Biochemist: The target is bacterial thioredoxin: MIELTKENFEQEVHQSKGVTFVDFWSDGCVPCKQLMPDVHAMAERHAGKAKFCSFNIDGARRVAMKEQVLGLPTMLIYIDGERKDSVTGSDLTINQIEEMVKKYI

The starting nanobody, numbered sequentially rather than by an antibody scheme, is: QWQLVESGGGLVQAGGSLRLSCTASGFLVRDFDVGWYRQTAGNEREWVAFIEDSGRIEYADSVKGRFTISRDNAKNTVYLQMNSLKPEDTAVYYCAAFPLRGGILYGYWGQGTPVTVSS

Folding the sequences together gives this model.
């Protein structure tokens, strides 16, 4: 998966064509870190069908606010650089995440 | 319970002004980053402006020079002063607050206030 930073977010997400998936997380988010192995495995299963990215929001809260990420865990789908779909919540499951991804690939 | 309530929307002529309010209950706006967003029919909600707990302010390019965000901690309220309004500014306006401490687990949206700018 591609590691996003506040410096590369615009180029890697908003200037990208096709399907881009972003996993928003933070160091303090236990459910985010518990999902991470499953999210990584899902990204490998669908490699080549979408651009899979992760973004640690620690030190980059303004980017999360502009992307309307007000809670964690949150997974976003972008199509041609535009926000298209999201799933969020402390009880979020990998099945819900993958169901969202499959709608666009 | 924690709430954000937007108010001040309405119908206004092009070139006119409105001031929107985002009043918090259950928490203090000074402890949060607060943003204004807007949504037109059939489109995604877009970011308009934010004010950080530090007082740092940023605006979307489409509203720079026309809109001003401010905070009144005594009234627990964040304002959006909208001047030189255009028909393109017609939308439902929302405020949202971001937690400042620890990881971000969940923010708070208001219910929205509609603004209509007629030509």
């Amino acid at each position: 998966m591609i590691e996003l930073t506040k410096e590369n977010f615009e180029q890697e997400v908003h200037q990208s064509k096709g399907v881009t998936f972003v996993d928003f997380w933070s160091d303090g988010c236990v459910p985010c870190k518990q999902l991470m192995p499953d999210v990584h495995a899902m990204a490998e299963r669908h490699a080549g069908k979408a651009k899979f990215c992760s973004f640690n929001i620690d030190g980059a809260r303004r980017v999360a606010m502009k992307e309307q990420v007000l809670g964690l865990p949150t997974m976003l789908i972008y199509i041609d650089g535009e926000r298209k779909d999201s799933v969020t919540g402390s009880d979020l499951t990998i099945n819900q995440i993958e169901e969202m991804v499959k709608k666009y690939i | 319970q924690w709430q954000l309530v937007e108010s001040g929307g309405g119908l206004v002529q092009a070139g006119g002004s409105l001031r929107l309010s985002c009043t918090a209950s259950g928490f203090l706006v000074r402890d949060f980053d607060v943003g204004w967003y807007r949504q037109t029919a059939g489109n995604e909600r877009e970011w308009v402006a934010f004010i950080e707990d530090s007082g740092r302010i940023e605006y979307a390019d489409s509203v720079k020079g026309r809109f001003t965000i401010s905070r009144d901690n005594a009234k627990n309220t964040v304002y959006l002063q909208m001047n030189s309004l255009k028909p393109e500014d017609t939308a439902v306006y929302y405020c949202a607050a971001f937690p400042l401490r620890g990881g971000i687990l969940y923010g708070y949206w208001g219910q929205g206030t509609p603004v209509t700018v007629s030509s």

Structural biologist: All structures and binding changes here are computed predictions, not lab measurements.

Biochemist: What do F98->V and Y106->V do in the binder's CDR3?

Structural biologist: Together they are predicted to be harmless, and the starting design stays the running best. Valine, like phenylalanine, rests against target M65 and L70, while position 106 only grazes target L70 and G71 either way.

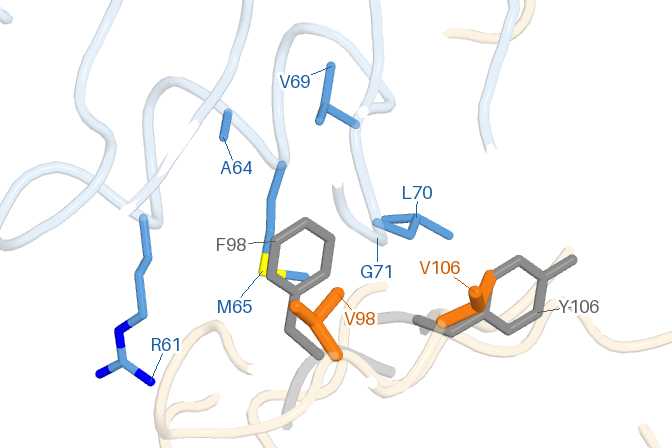
F98->V and Y106->V near target M65, L70 and G71, with old side chains gray, new ones orange and target residues blue. Here and below, any dashes link polar atoms that lie close in one sampled model; the text follows the consensus of the predictions, so the two can differ.

Biochemist: And D33->E in CDR1 with L105->H in CDR3?

Structural biologist: Predicted affinity falls. Binder D33 has a salt bridge to target R61, and L105 a backbone hydrogen bond to target L72. The variant cannot be placed reliably, and neither swap can be blamed alone.

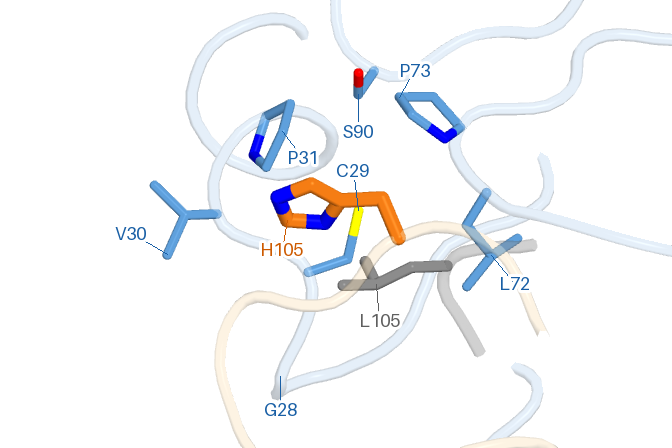
L105->H near target P31, L72 and P73.

Biochemist: What about G107->M in CDR3?

Structural biologist: It is expected to hurt. The glycine hydrogen-bonds to target L70, backbone to backbone. Such a close approach may leave little room for a side chain, though methionine's placement is uncertain.

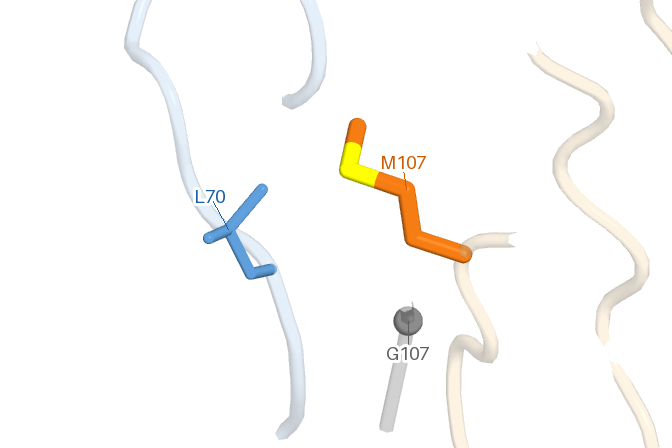
G107->M beside target L70.

Biochemist: How does L100->D fare in the same loop?

Structural biologist: It is predicted to bind worse. Leucine only brushes target R61. An acid might seem a natural partner for that arginine, but no dependable pose emerges, so the contacts leave the loss unexplained.

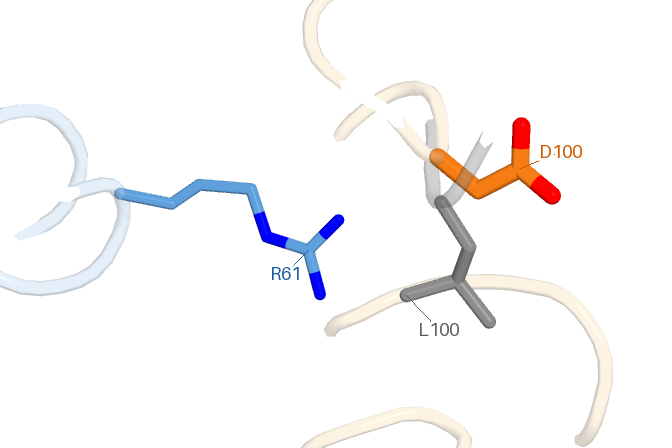
L100->D beside target R61.

Biochemist: And F98->W with L100->Y?

Structural biologist: Predicted affinity holds about level, so neither is kept. Tryptophan still lies against target M65 and L70 and adds a hydrogen bond to the V69 backbone. Tyrosine leans on target R61 and hydrogen-bonds to D58. Extra contacts need not mean a better design.

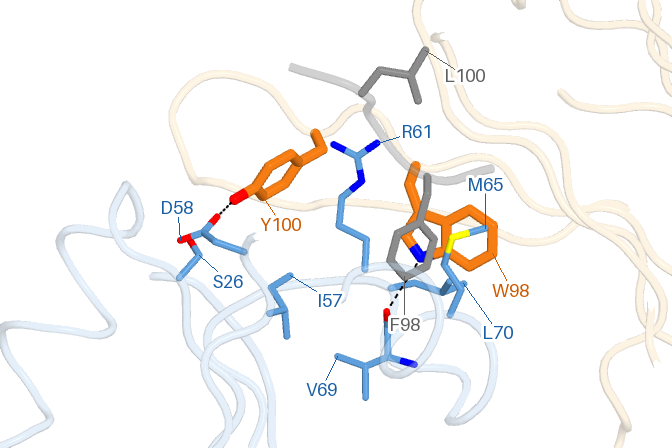
F98->W and L100->Y among target D58, R61, M65, V69 and L70.

Biochemist: What does I104->T do in CDR3?

Structural biologist: It is predicted to be harmful. Isoleucine hardly reaches target L72, and the threonine variant has no clear binding mode. Perhaps isoleucine supports the loop's shape, but the contacts don't settle it.

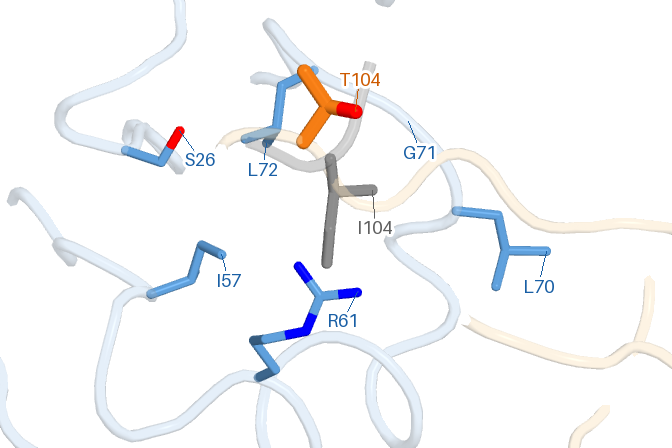
I104->T near target L70, G71 and L72.

Biochemist: And Y106->F?

Structural biologist: It is predicted to bind about as well, so the starting design remains. Without its hydroxyl, the ring settles against target G89 and S90, to no evident benefit.

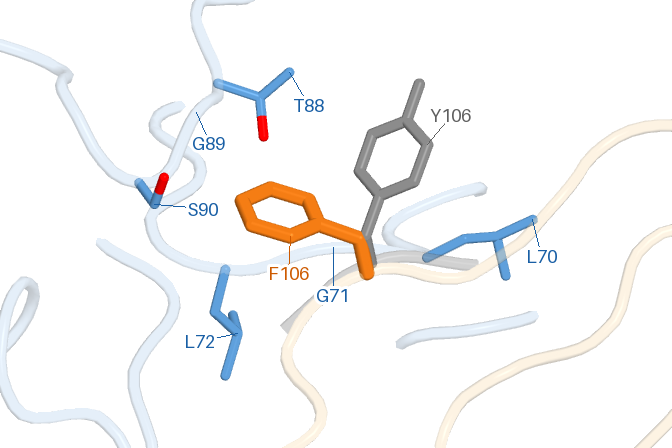
Y106->F near target L70, G71, G89 and S90.

Biochemist: What about R56->Y in CDR2?

Structural biologist: Predicted affinity rises, and this becomes the running best. The binder's arginine lies against target R62, putting two positive charges together. Tyrosine keeps that contact with a neutral ring, probably relieving repulsion while offering a flat face that suits arginine.

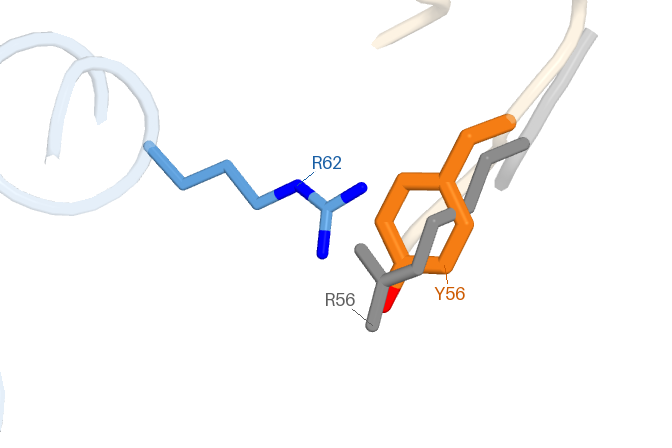
R56->Y beside target R62.

Biochemist: From there, what of Y56->T with G103->L in CDR3?

Structural biologist: The pair is expected to hurt. The short threonine scarcely reaches target R62, and leucine loses glycine's light touch on target S26, G28 and C29. Contacts shift elsewhere too, and either swap could be responsible.

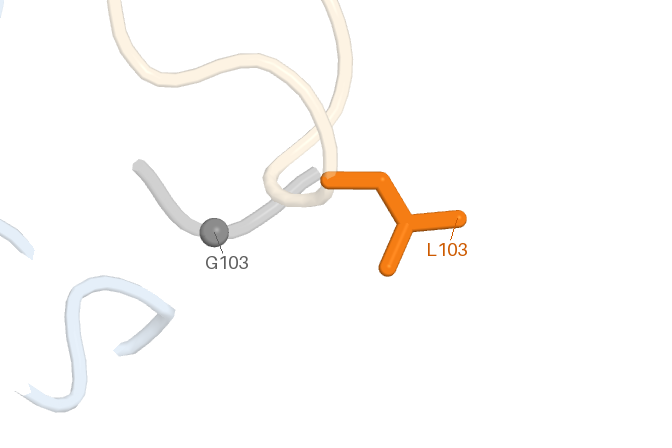
G103->L, with the old binder laid onto the new pose and no target residue close enough to draw.

Biochemist: And G107->T?

Structural biologist: Predicted affinity falls sharply. With no trustworthy pose, the backbone bond to target L70 is in doubt. As with methionine, a side chain may crowd the contact or disfavor a backbone shape that glycine allows.

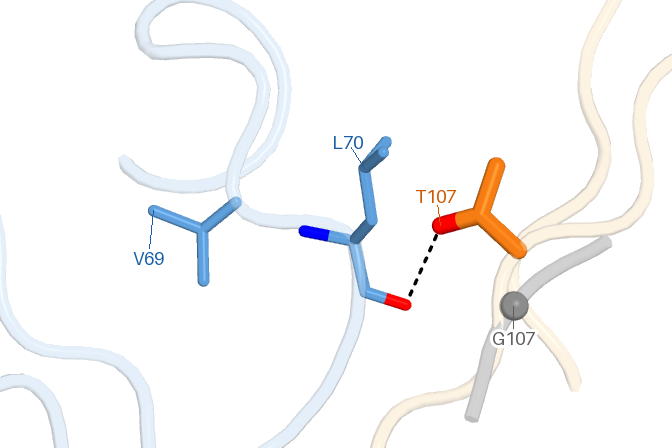
G107->T near target V69 and L70.

Biochemist: What does F98->V do alone?

Structural biologist: It is predicted to bind better and is carried forward. Valine keeps the hydrophobic contact with target M65 and L70, but gives up V69 and a backbone hydrogen bond to R61. Binder R45 gains contact with target Q68, so the smaller residue may let the surfaces seat differently. The first round also had Y106->V and lacked Y56, and either difference could have hidden the benefit.

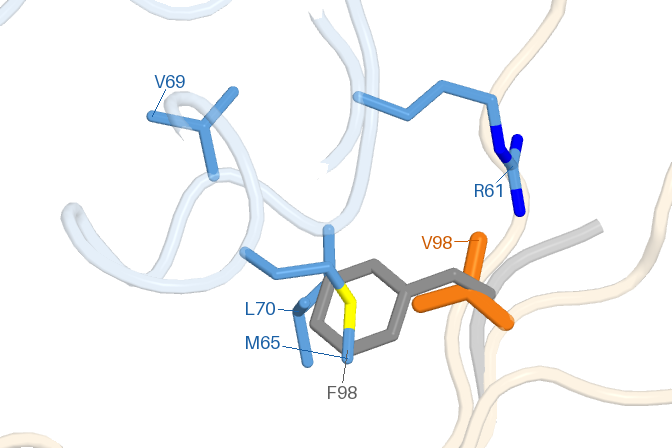
F98->V among target R61, M65, V69 and L70.

Biochemist: How about A96->Y, at the base of CDR3?

Structural biologist: That is predicted to bind far worse. Alanine just skims target L70, and the tyrosine variant finds no convincing fit. The likeliest reading is that a large ring has no room here.

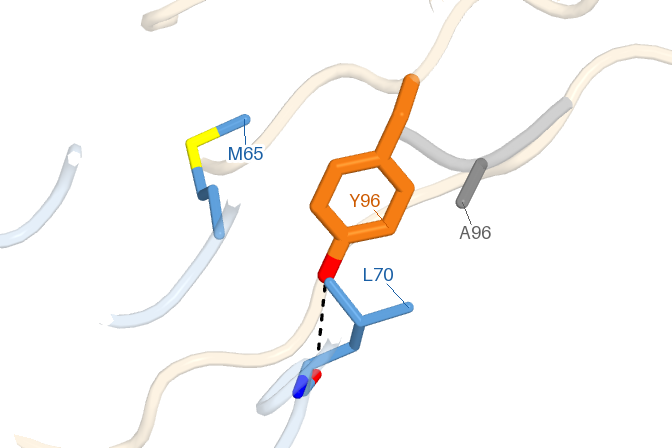
A96->Y near target M65 and L70.

Biochemist: And G102->N, midway along that loop?

Structural biologist: It is predicted to be harmless, but is not kept. Neither residue makes lasting contact with the target, which may explain the tolerance.

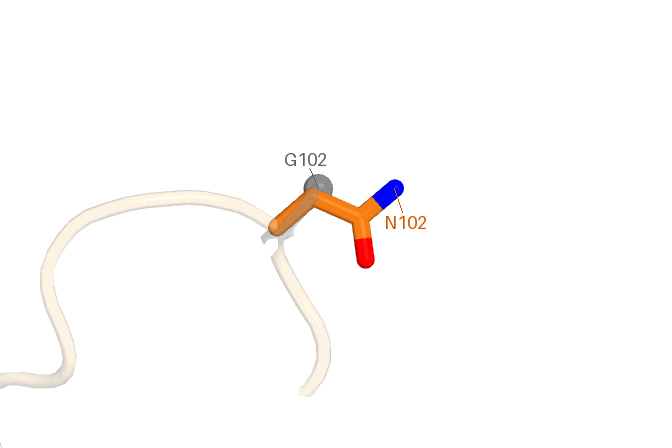
G102->N, with no target residue close enough to draw.

Biochemist: What happens with D33->W and L100->S?

Structural biologist: Predicted affinity increases, and both join the running best. Position 33 trades its salt bridge to target R61 for broad contact with R61, R62 and M65, plausibly because tryptophan suits both arginine and methionine. Serine, like leucine, only brushes R61, while binder P99 regains a backbone hydrogen bond to it. The round cannot divide the credit between the swaps.

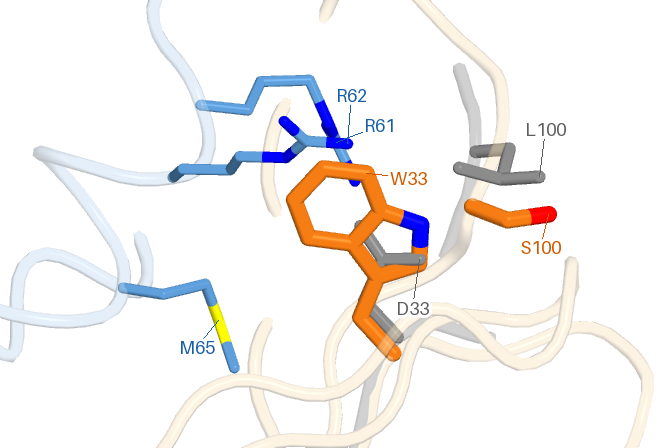
D33->W and L100->S near target R61, R62 and M65.

Biochemist: And Y56->D?

Structural biologist: Predicted affinity decreases, so tyrosine stays. Aspartate barely reaches target R62, although binder E58 gains a salt bridge to that arginine. Taken with the earlier swaps at 56, this suggests that covering R62 with a neutral ring matters more than offering an opposite charge.

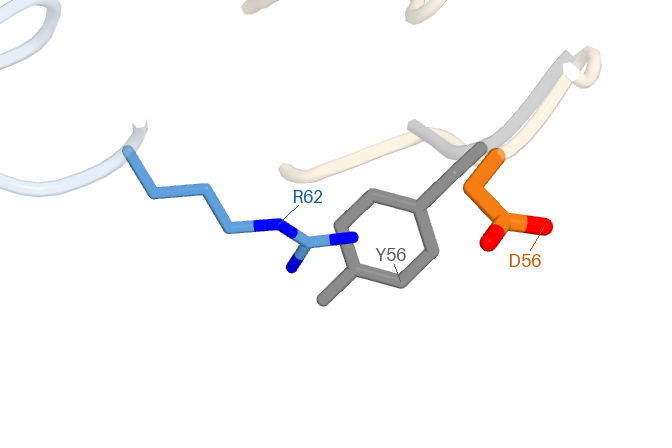
Y56->D beside target R62.

Biochemist: What about G107->D?

Structural biologist: It is predicted to be harmful. The backbone hydrogen bond to target L70 disappears, and aspartate finds no stable contact in its place. Hydrophobic, polar and acidic replacements all lose ground, which points to a need for glycine itself.

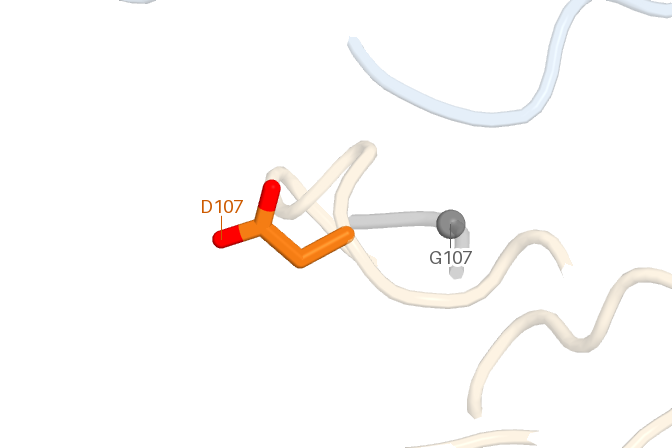
G107->D, with the old binder laid onto the new pose and no target residue close enough to draw.

Biochemist: Which design comes out best overall?

Structural biologist: The one carrying D33->W, R56->Y, F98->V and L100->S, which is predicted to bind far better than the start, with a confidently modelled interface: QWQLVESGGGLVQAGGSLRLSCTASGFLVRDFWVGWYRQTAGNEREWVAFIEDSGYIEYADSVKGRFTISRDNAKNTVYLQMNSLKPEDTAVYYCAAVPSRGGILYGYWGQGTPVTVSS

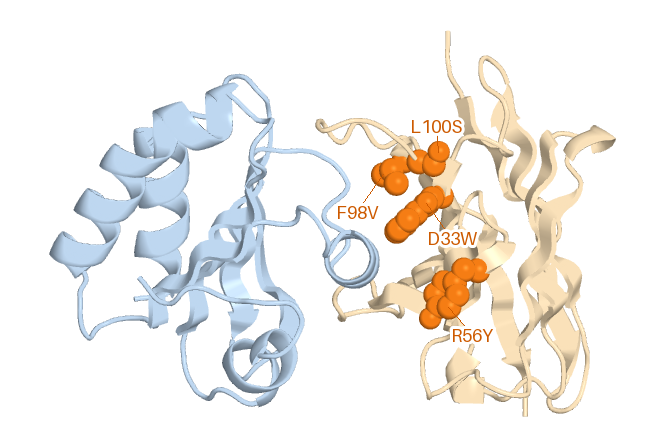
The whole final complex, with the target pale blue, the binder pale orange and side chains that differ from the start as orange spheres.

Biochemist: So what does this target want from a binder?

Structural biologist: The predictions favor hydrophobic cover for target M65 and L70. Binder W33, F50 and V98 meet M65, while V98, L105 and W109 meet L70, whose backbone pairs with binder G107. A compact side chain is enough at 98.

Around the target's positive R61, R62 and K66, they favor aromatic rings at binder 33, 47, 50 and 56, alongside salt bridges from binder E52 to R62 and binder E58 to K66. The case for W33 comes only in company with S100. The framework adds polar contacts: Y37 hydrogen-bonds to the backbone of target M65, R45 bonds to target Q68, and E44 pairs with target R83, though no swap tests these.

The predictions argue against a side chain at binder 107, a bulky ring at 96, a positive or short residue at 56, aspartate at 100 and threonine at 104.